# Mutating a minibinder against a SnoaL-like domain

A tryptophan flanked by an alanine and an arginine marks the binding site on our target, a SnoaL-like domain-containing protein from Actinomycetes. The strands around it mix nonpolar side chains with charged ones.

The target sequence: MTQTTEAVVDRYITLVDRAVHEPETLRELGSVFAQEATVQFGEMPPVTGMAGITEFYRRFYSDMADSKHVWTTTVLDDGTIEVRFIAAWRTPDGQLGSQGGIEHVTVDADGLIRELRVLSLESEGA

The starting minibinder, 70 residues long: MKNYKVKVVEAPQRFPDGEVRIVKAHSFKDEETGDELIIGQLVIVVKKDGKEKQYDLLKDFDDIIDEFLR

In silico complex, binder last:
């Protein structure tokens, strides 16, 4: 079985969906991110380095009772991984939220995420 | 390799007050097969293999997504 360049994205999304229910899973983010990776969601300030990234995801998911992604990936001509996704979540008070979007992910020579940028589309629900 | 498209669609949903409203929802669709997952404000609709089933927000997302992707 050949591990594709985009397989790290599948592992990343699976990890963060699990982390909503099992916050200890965020300790595994070093298995998908390079140590000096950068994450940027929309117009929020970028976050660099694993300590900051782990805290960012902990805070981001702390207000969700459930979360799940459905996604597909394409490797662009320059090697960037483009992710088209819908994220669905349930709030603690029982509302369904969703967001469709695009992520652009680059990887380093070891196949770990070096940069992840979420380019938001529209958020629907709640 | 499947080529899903993600787009915003307009779909009817029944709200708790009993009214049906057209709302914006997200569609994840394999255009070759017509298989489609629609995520609205109150429900998720799975269209697959010529069948359609609706789930409300109380249903486990993993089961819904697994059924669609199977």
């Amino acid at each position: 079985m050949t591990q594709t360049t985009e397989a790290v994205v599948d592992r990343y999304i699976t990890l963060v969906d699990r982390a909503v229910h099992e916050p200890e899973t965020l300790r595994e983010l070093g298995s998908v991110f390079a140590q000096e990776a950068t994450v940027q969601f929309g117009e929020m300030p970028p976050v660099t380095g694993m300590a900051g990234i782990t805290e960012f995801y902990r805070r981001f998911y702390s207000d969700m009772a459930d979360s799940k992604h459905v996604w597909t990936t394409t490797v662009l001509d320059d090697g960037t991984i483009e992710v088209r996704f819908i994220a669905a979540w349930r709030t603690p008070d029982g509302q369904l939220g969703s967001q469709g979007g695009i992520e652009h992910v680059t990887v380093d020579a070891d196949g770990l995420i070096r940069e992840l940028r979420v380019l938001s589309l529209e958020s629907e629900g709640a | 390799m499947k080529n899903y498209k993600v787009k915003v669609v307009e779909a009817p949903q029944r709200f708790p007050d009993g009214e049906v409203r057209i709302v914006k929802a997200h569609s994840f669709k394999d255009e070759e097969t017509g298989d489609e997952l629609i995520i609205g404000q109150l429900v998720i609709v799975v269209k697959k293999d010529g069948k359609e089933k609706q789930y409300d927000l109380l249903k486990d997302f993993d089961d819904i997504i697994d059924e669609f992707l199977r």

Every structure here is a prediction, and every effect on binding is computed from those models rather than measured.

That tryptophan is the target's W89, and F61 in the binder's helix rests against it. The binder's strands cover target V70, T72 and I86 and extend toward target E122. Each design below mutates the best one so far, the incumbent.

## G40W

Binder G40 sits in a loop and only grazes target L96. The predicted verdict on tryptophan here is a large loss. The variant has no reliably modelled bound arrangement. The loop may need glycine's flexibility, or may lack room for so large a ring.

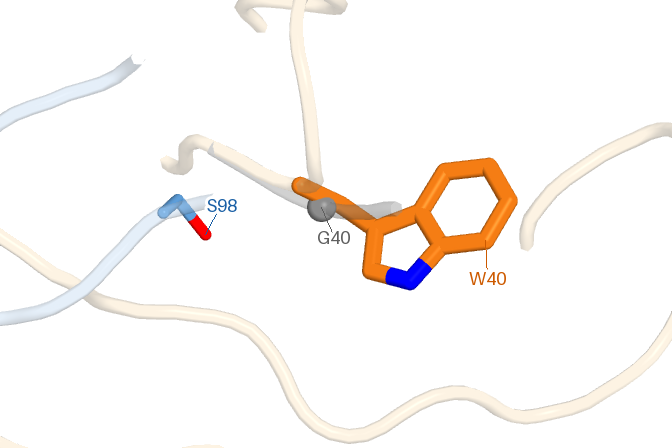
G40W near target S98, with the old residue in gray, the new one in orange and the target's residues in blue. Only one of the repeated predictions is pictured each time, with dashes for its possible hydrogen bonds; only those that persist from model to model count as bonds in the text.

## L37Q, L42F and L57I

Binder L37, in the third strand, touches target V70. Loop residues L42 and L57 both meet target L96, the first only faintly, and L57 also has a backbone hydrogen bond to target R90. For this binder, the trio is predicted to hinder binding severely.

No dependable complex emerges. Putting polar glutamine against a valine is one plausible cost, but the three effects can't be separated.

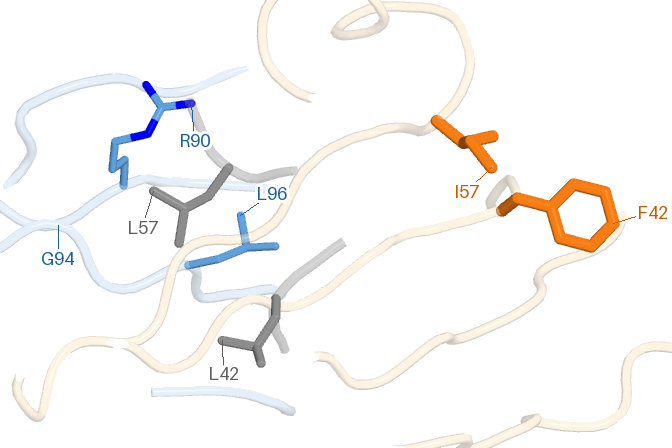
L57I and L42F laid onto the incumbent's pose, beside target R90, G94 and L96.

## V8H, F28Y and V43M

F28, in the binder's second strand, lies against target V70, W71, T72 and I86. First-strand V8 skims target E122 and E124, and loop residue V43 skims target L96. The models say this variant is probably a much worse binder.

Its placement on the target is uncertain. Tyrosine's hydroxyl may suit that largely nonpolar patch poorly, though either companion mutation could be responsible.

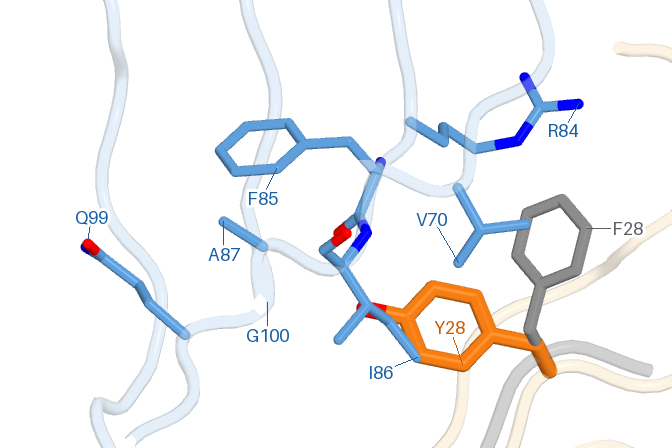
F28Y overlaid on the incumbent's pose, among target residues including V70, R84, F85 and I86.

## D62L

D62, in the binder's helix, forms a salt bridge with target K68. With leucine there, predicted affinity declines from the incumbent's. The model can't place this variant with confidence. Leucine cannot make the salt bridge and perhaps offers too little in return, but there are no reliable contacts to check.

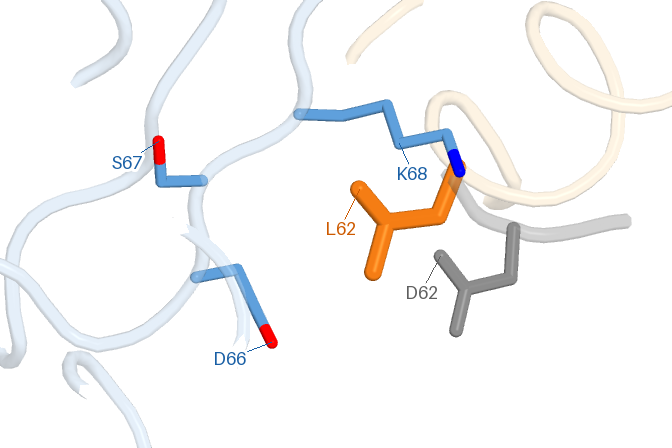
D62L beside target D66, S67 and K68.

## S27T, I39E and F61D

In the binder's strands, S27 brushes target I86, while I39 contacts target I86 and A88. Helix residue F61 nestles among target D66, K68, A88, W89, R90 and L96. For this variant, we'd expect binding to be far weaker than the incumbent's.

No convincing pose remains. Two hydrophobic interface residues have become acids, and the cost of burying charge is a likely, though unisolated, cause.

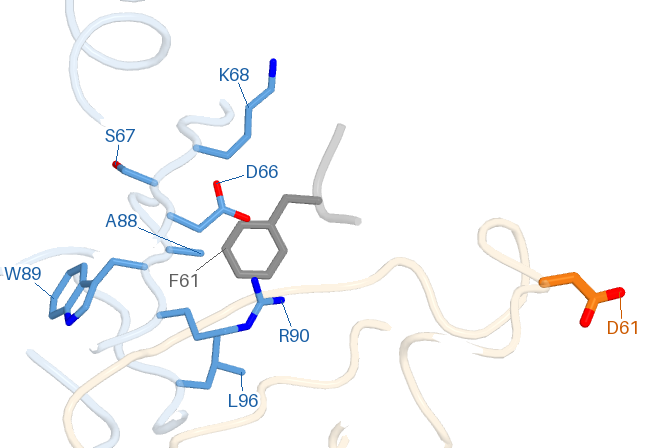
F61D superimposed on the incumbent's pose, with target residues including D66, K68, W89 and R90.

## H26Y and K59N

H26, in the binder's second strand, sits against target I86, S98 through G100, S123 and E124. It hydrogen bonds to target S98 and the backbone of G100 and E122. Binder loop residue K59 has a backbone hydrogen bond to target R90. Here the pair raises predicted binding, and both mutations join the incumbent.

Y26 keeps the contacts with target I86 and S98 through G100 and adds L121, but drops histidine's hydrogen bonds. N59 preserves the backbone bond, and binder V6 and V8 now reach target L121 too. The larger ring may fill this surface better, although N59 could share the credit.

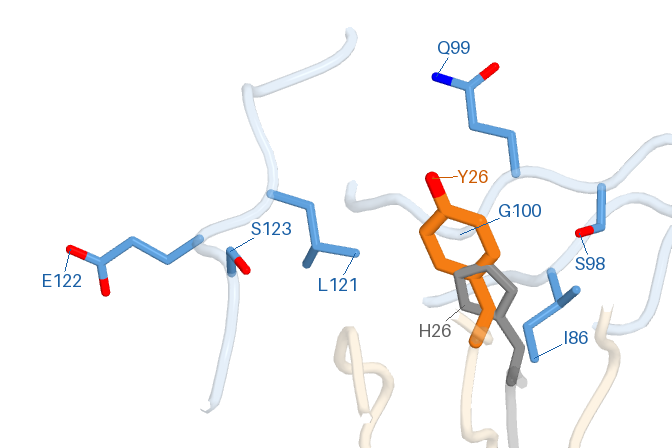
H26Y among target residues including I86, S98, Q99, G100 and L121.

## K5E

K5, in the binder's first strand, makes only glancing contact with target R84. The computed verdict on reversing its charge is a large gain, so K5E is carried forward.

E5 has no lasting contact with the target. Elsewhere, binder V6 picks up target F85, and V8 and K24 engage target E122, the latter through a salt bridge. The binder's N-terminus loses hydrogen bonds to target T72 and R84. Removing a positive charge near an arginine may let the strand settle differently, but the contacts don't explain so large an effect.

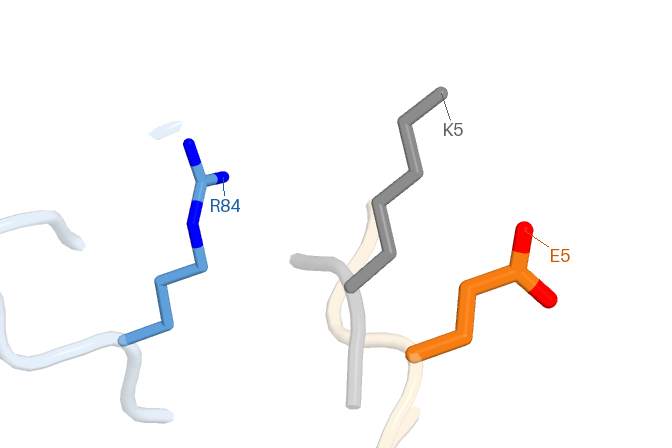
K5E and target R84.

## V8I

The binder's V8 now rests on L121 and E122 in a target helix. For this binder, isoleucine is predicted to hinder binding badly.

I8 keeps only the L121 contact, and binder Y26 loses both its packing and a hydrogen bond with target E122. The added carbon may nudge neighbouring contacts out of place in this particular design.

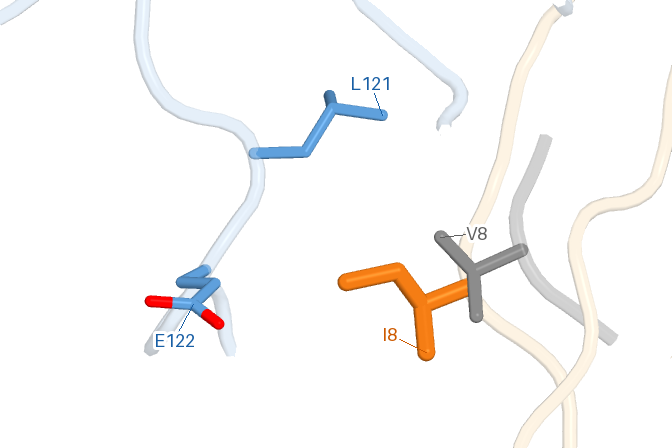
V8I next to target L121 and E122.

## V8I and D62P

The same mutation beside target L121 and E122 is paired with proline at binder D62, which now lies close to the like-charged target D66. By prediction, this is probably a worse binder.

I8 holds both of valine's contacts, and P62 touches target K68, but binder Y26 again loses packing against target E122. Proline removes the charge repulsion yet may strain the helix, so either mutation could be at fault.

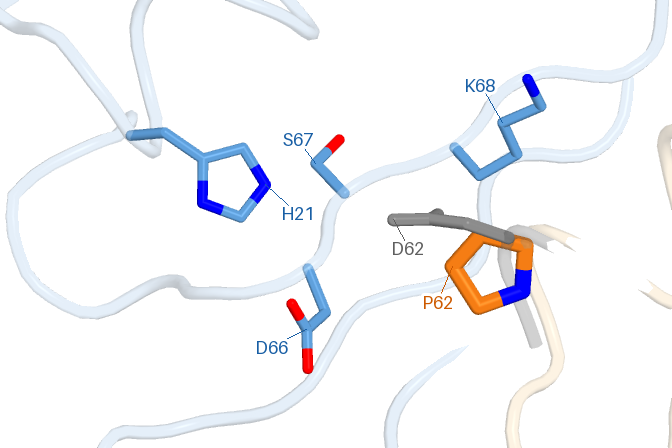
D62P with target H21, D66, S67 and K68.

## L57F and L58S

These neighbouring leucines in a binder loop both lean on target L96. With the two replaced, modelled affinity falls below the incumbent's.

F57 contacts target Q95 and L96 and makes a backbone hydrogen bond to R90, while S58 lets go of the target. Binder V8, K24 and Y26 all lose interactions with target E122. Those losses may outweigh whatever the ring adds.

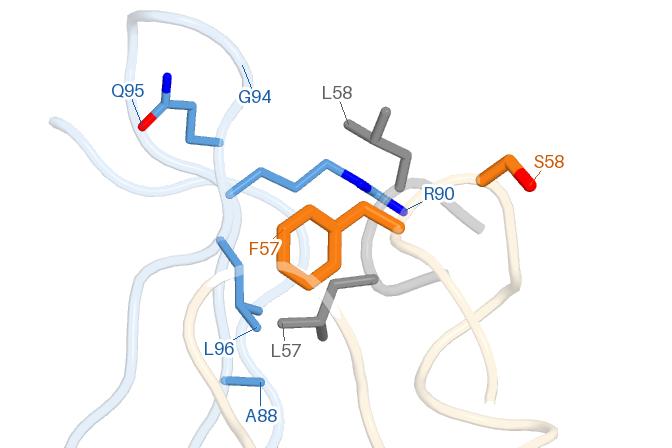
L57F and L58S near target A88, R90, G94, Q95 and L96.

## V6Q and Y26R

V6, in the binder's first strand, touches target R84, F85 and L121. Binder Y26 covers target I86 and S98 through G100 and hydrogen bonds to E122. We'd expect this variant to bind far more weakly than the incumbent.

The prediction settles on no trustworthy complex. Both mutations put flexible, polar side chains at packed positions, so either could be disruptive.

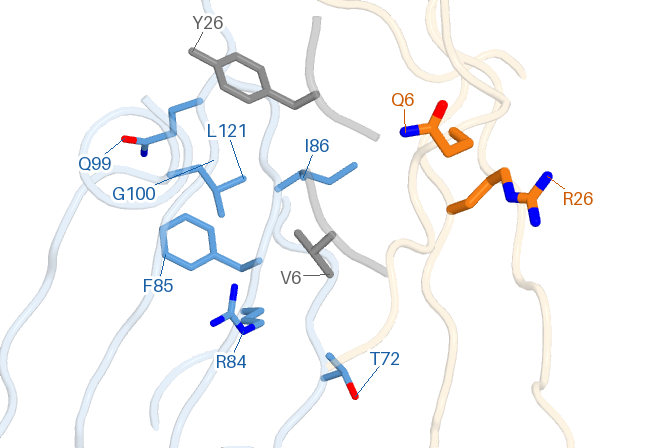
Y26R and V6Q laid onto the incumbent's pose, with target residues including R84, I86, Q99 and L121.

## V6Q

Now binder V6 changes alone, at its contact with target R84, F85 and L121. Here glutamine sharply lowers predicted binding.

Again the binder can't be placed reliably, so V6Q is enough to do the damage and the effect of Y26R stays unknown. A compact hydrophobic residue probably suits this spot better than an amide that needs hydrogen bond partners.

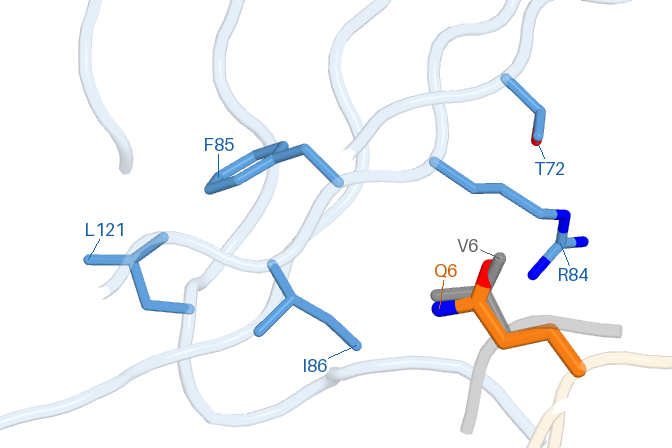
V6Q among target T72, R84, F85, I86 and L121.

## L57E, F61Y and D62I

Binder L57 touches target L96, F61 lies across target D66 through K68 and A88 through R90, and D62 sits near target D66. The predicted verdict on changing all three is a gain, making this the incumbent.

Y61 retains much of the ring's packing and adds hydrogen bonds to target D66 and the backbone of D66 and S67. I62 rests against target D66 and K68 without charge repulsion, while E57 makes no persistent contact. The helix mutations look like the useful ones, but neither is isolated, and D62L showed that a hydrophobic residue at 62 doesn't always help.

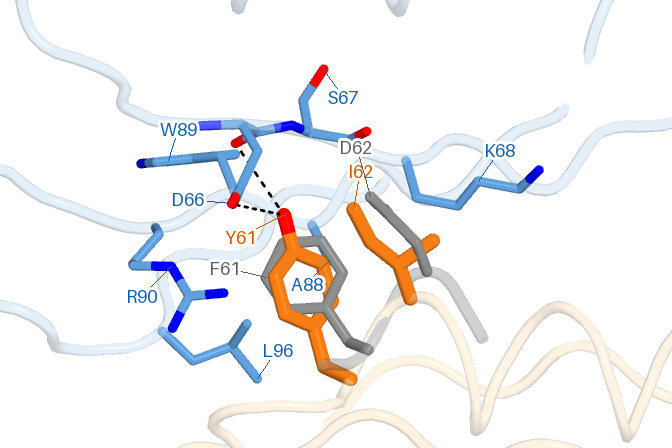
F61Y and D62I with target residues including D66, S67, K68 and W89.

## V8I, E57F and Y61F

Binder V8 contacts target L121 and E122, E57 has no regular partner, and Y61 hydrogen bonds to target D66 and S67. For this binder, the combination is expected to hinder binding.

F57 reaches target A88, L96 and S98, and I8 trades target E122 for S123. F61 still packs but loses the hydroxyl's bonds, and binder K24 and Y26 lose their polar links to target E122. Either set of losses could account for the decline.

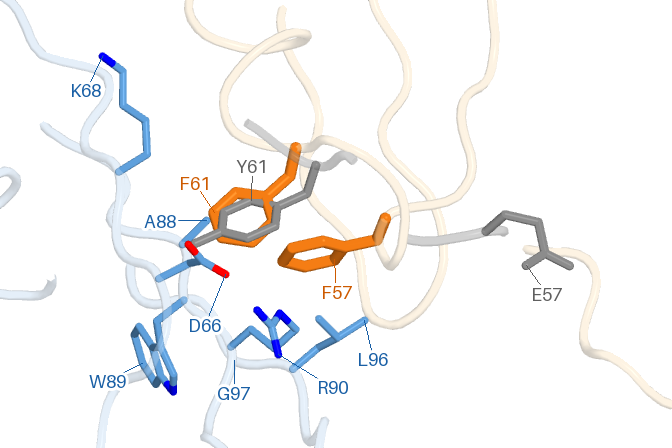
Y61F and E57F near target residues including D66, A88, W89 and L96.

## K7E, V8I and Y61F

K7, in the binder's first strand, just brushes target L121. It changes along with V8, beside target L121 and E122, and Y61, bonded to target D66 and S67. The computed result is probably a worse binder.

E7 and I8 keep their predecessors' contacts. F61 packs broadly without hydrogen bonds, and binder Y26 loses its hold on target E122. This second decline with Y61F suggests that the hydroxyl matters, although V8I is present both times.

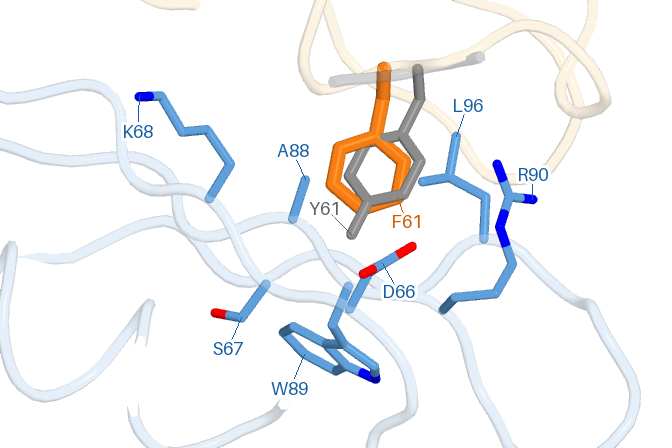
Y61F among target residues including D66, S67, W89 and R90.

## E57F

Binder loop residue E57, which has no stable target contact, now changes alone. Predicted affinity shows no real departure from the incumbent's, and E57 stays.

F57 settles against target A88, L96 and G97, while binder L58 loses target L96 and Y61 loses target R90. The ring seems to exchange one set of contacts for another.

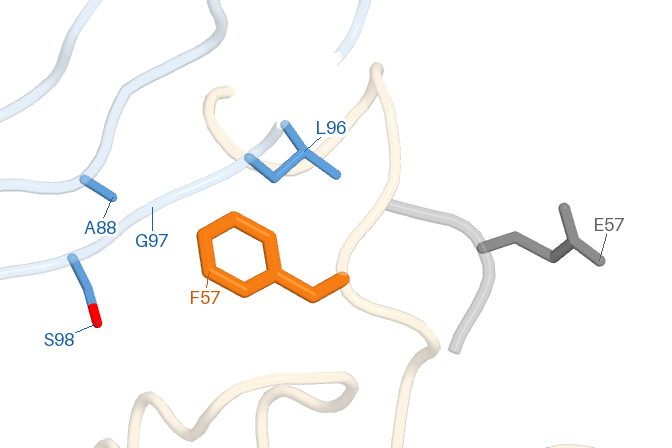
E57F by target A88, L96, G97 and S98, with the old binder laid onto the new pose.

## V8I and L42V

Binder V8 lies against target L121 and E122, and loop residue L42 has no consistent target contact. For this variant, we'd expect binding on par with the incumbent's, and neither mutation is kept.

I8 makes the same contacts as valine, and V42 stays clear of the target. Isoleucine can apparently fit here, so its earlier cost probably depends on the surrounding sequence.

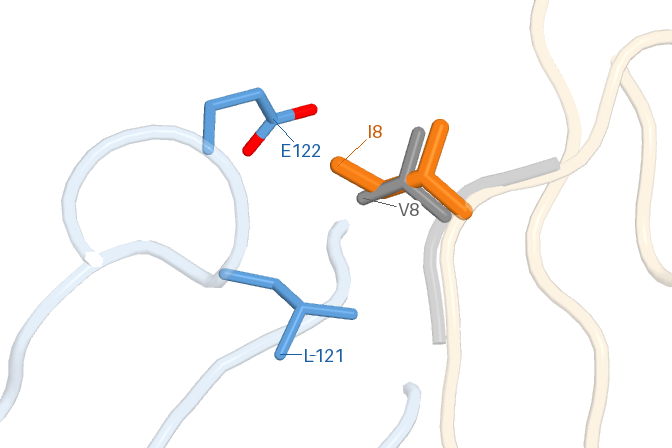
V8I against target L121 and E122.

## What this target wants

The best design carries K5E, H26Y, L57E, K59N, F61Y and D62I. Its interface is confidently modelled, and it is predicted to bind far better than the start.

Its sequence: MKNYEVKVVEAPQRFPDGEVRIVKAYSFKDEETGDELIIGQLVIVVKKDGKEKQYDELNDYIDIIDEFLR

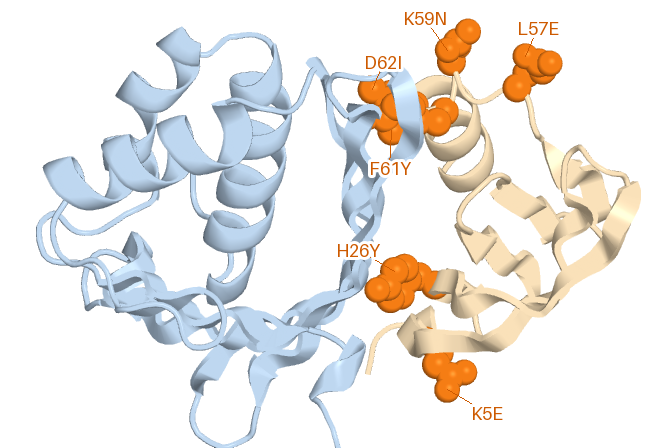
The final complex, with the target in pale blue, the binder in pale orange and side chains that differ from the start as orange spheres.

The predictions favor two aromatic anchors that also hydrogen bond. Binder Y26 covers target I86 and S98 through G100 while bonding to Q99 and E122. Binder Y61 lies against target A88, W89, R90 and L96 while bonding to D66 and S67. Both arrived with other mutations, so their individual value is inferred.

Around them, the models favor hydrophobic side chains: binder V6 on target R84 through I86, V8 on target L121, I39 on target I86, and F28, L37 and L69 on target V70. Complementary charges complete the site, with binder K24 pairing with target E122 and the binder's own D66 with target K68. Glutamate is strongly preferred to lysine at binder position 5, despite making no lasting contact.

The predictions argue against glutamine at binder position 6, tryptophan at 40 and, less directly, polar or charged replacements in the hydrophobic patch. Valine is the safer choice at 8, position 57 accepts either glutamate or phenylalanine, and isoleucine at 62 is supported only alongside E57 and Y61. Finally, watch target E122: several designs with weaker predicted binding gain contacts elsewhere while loosening their hold on it.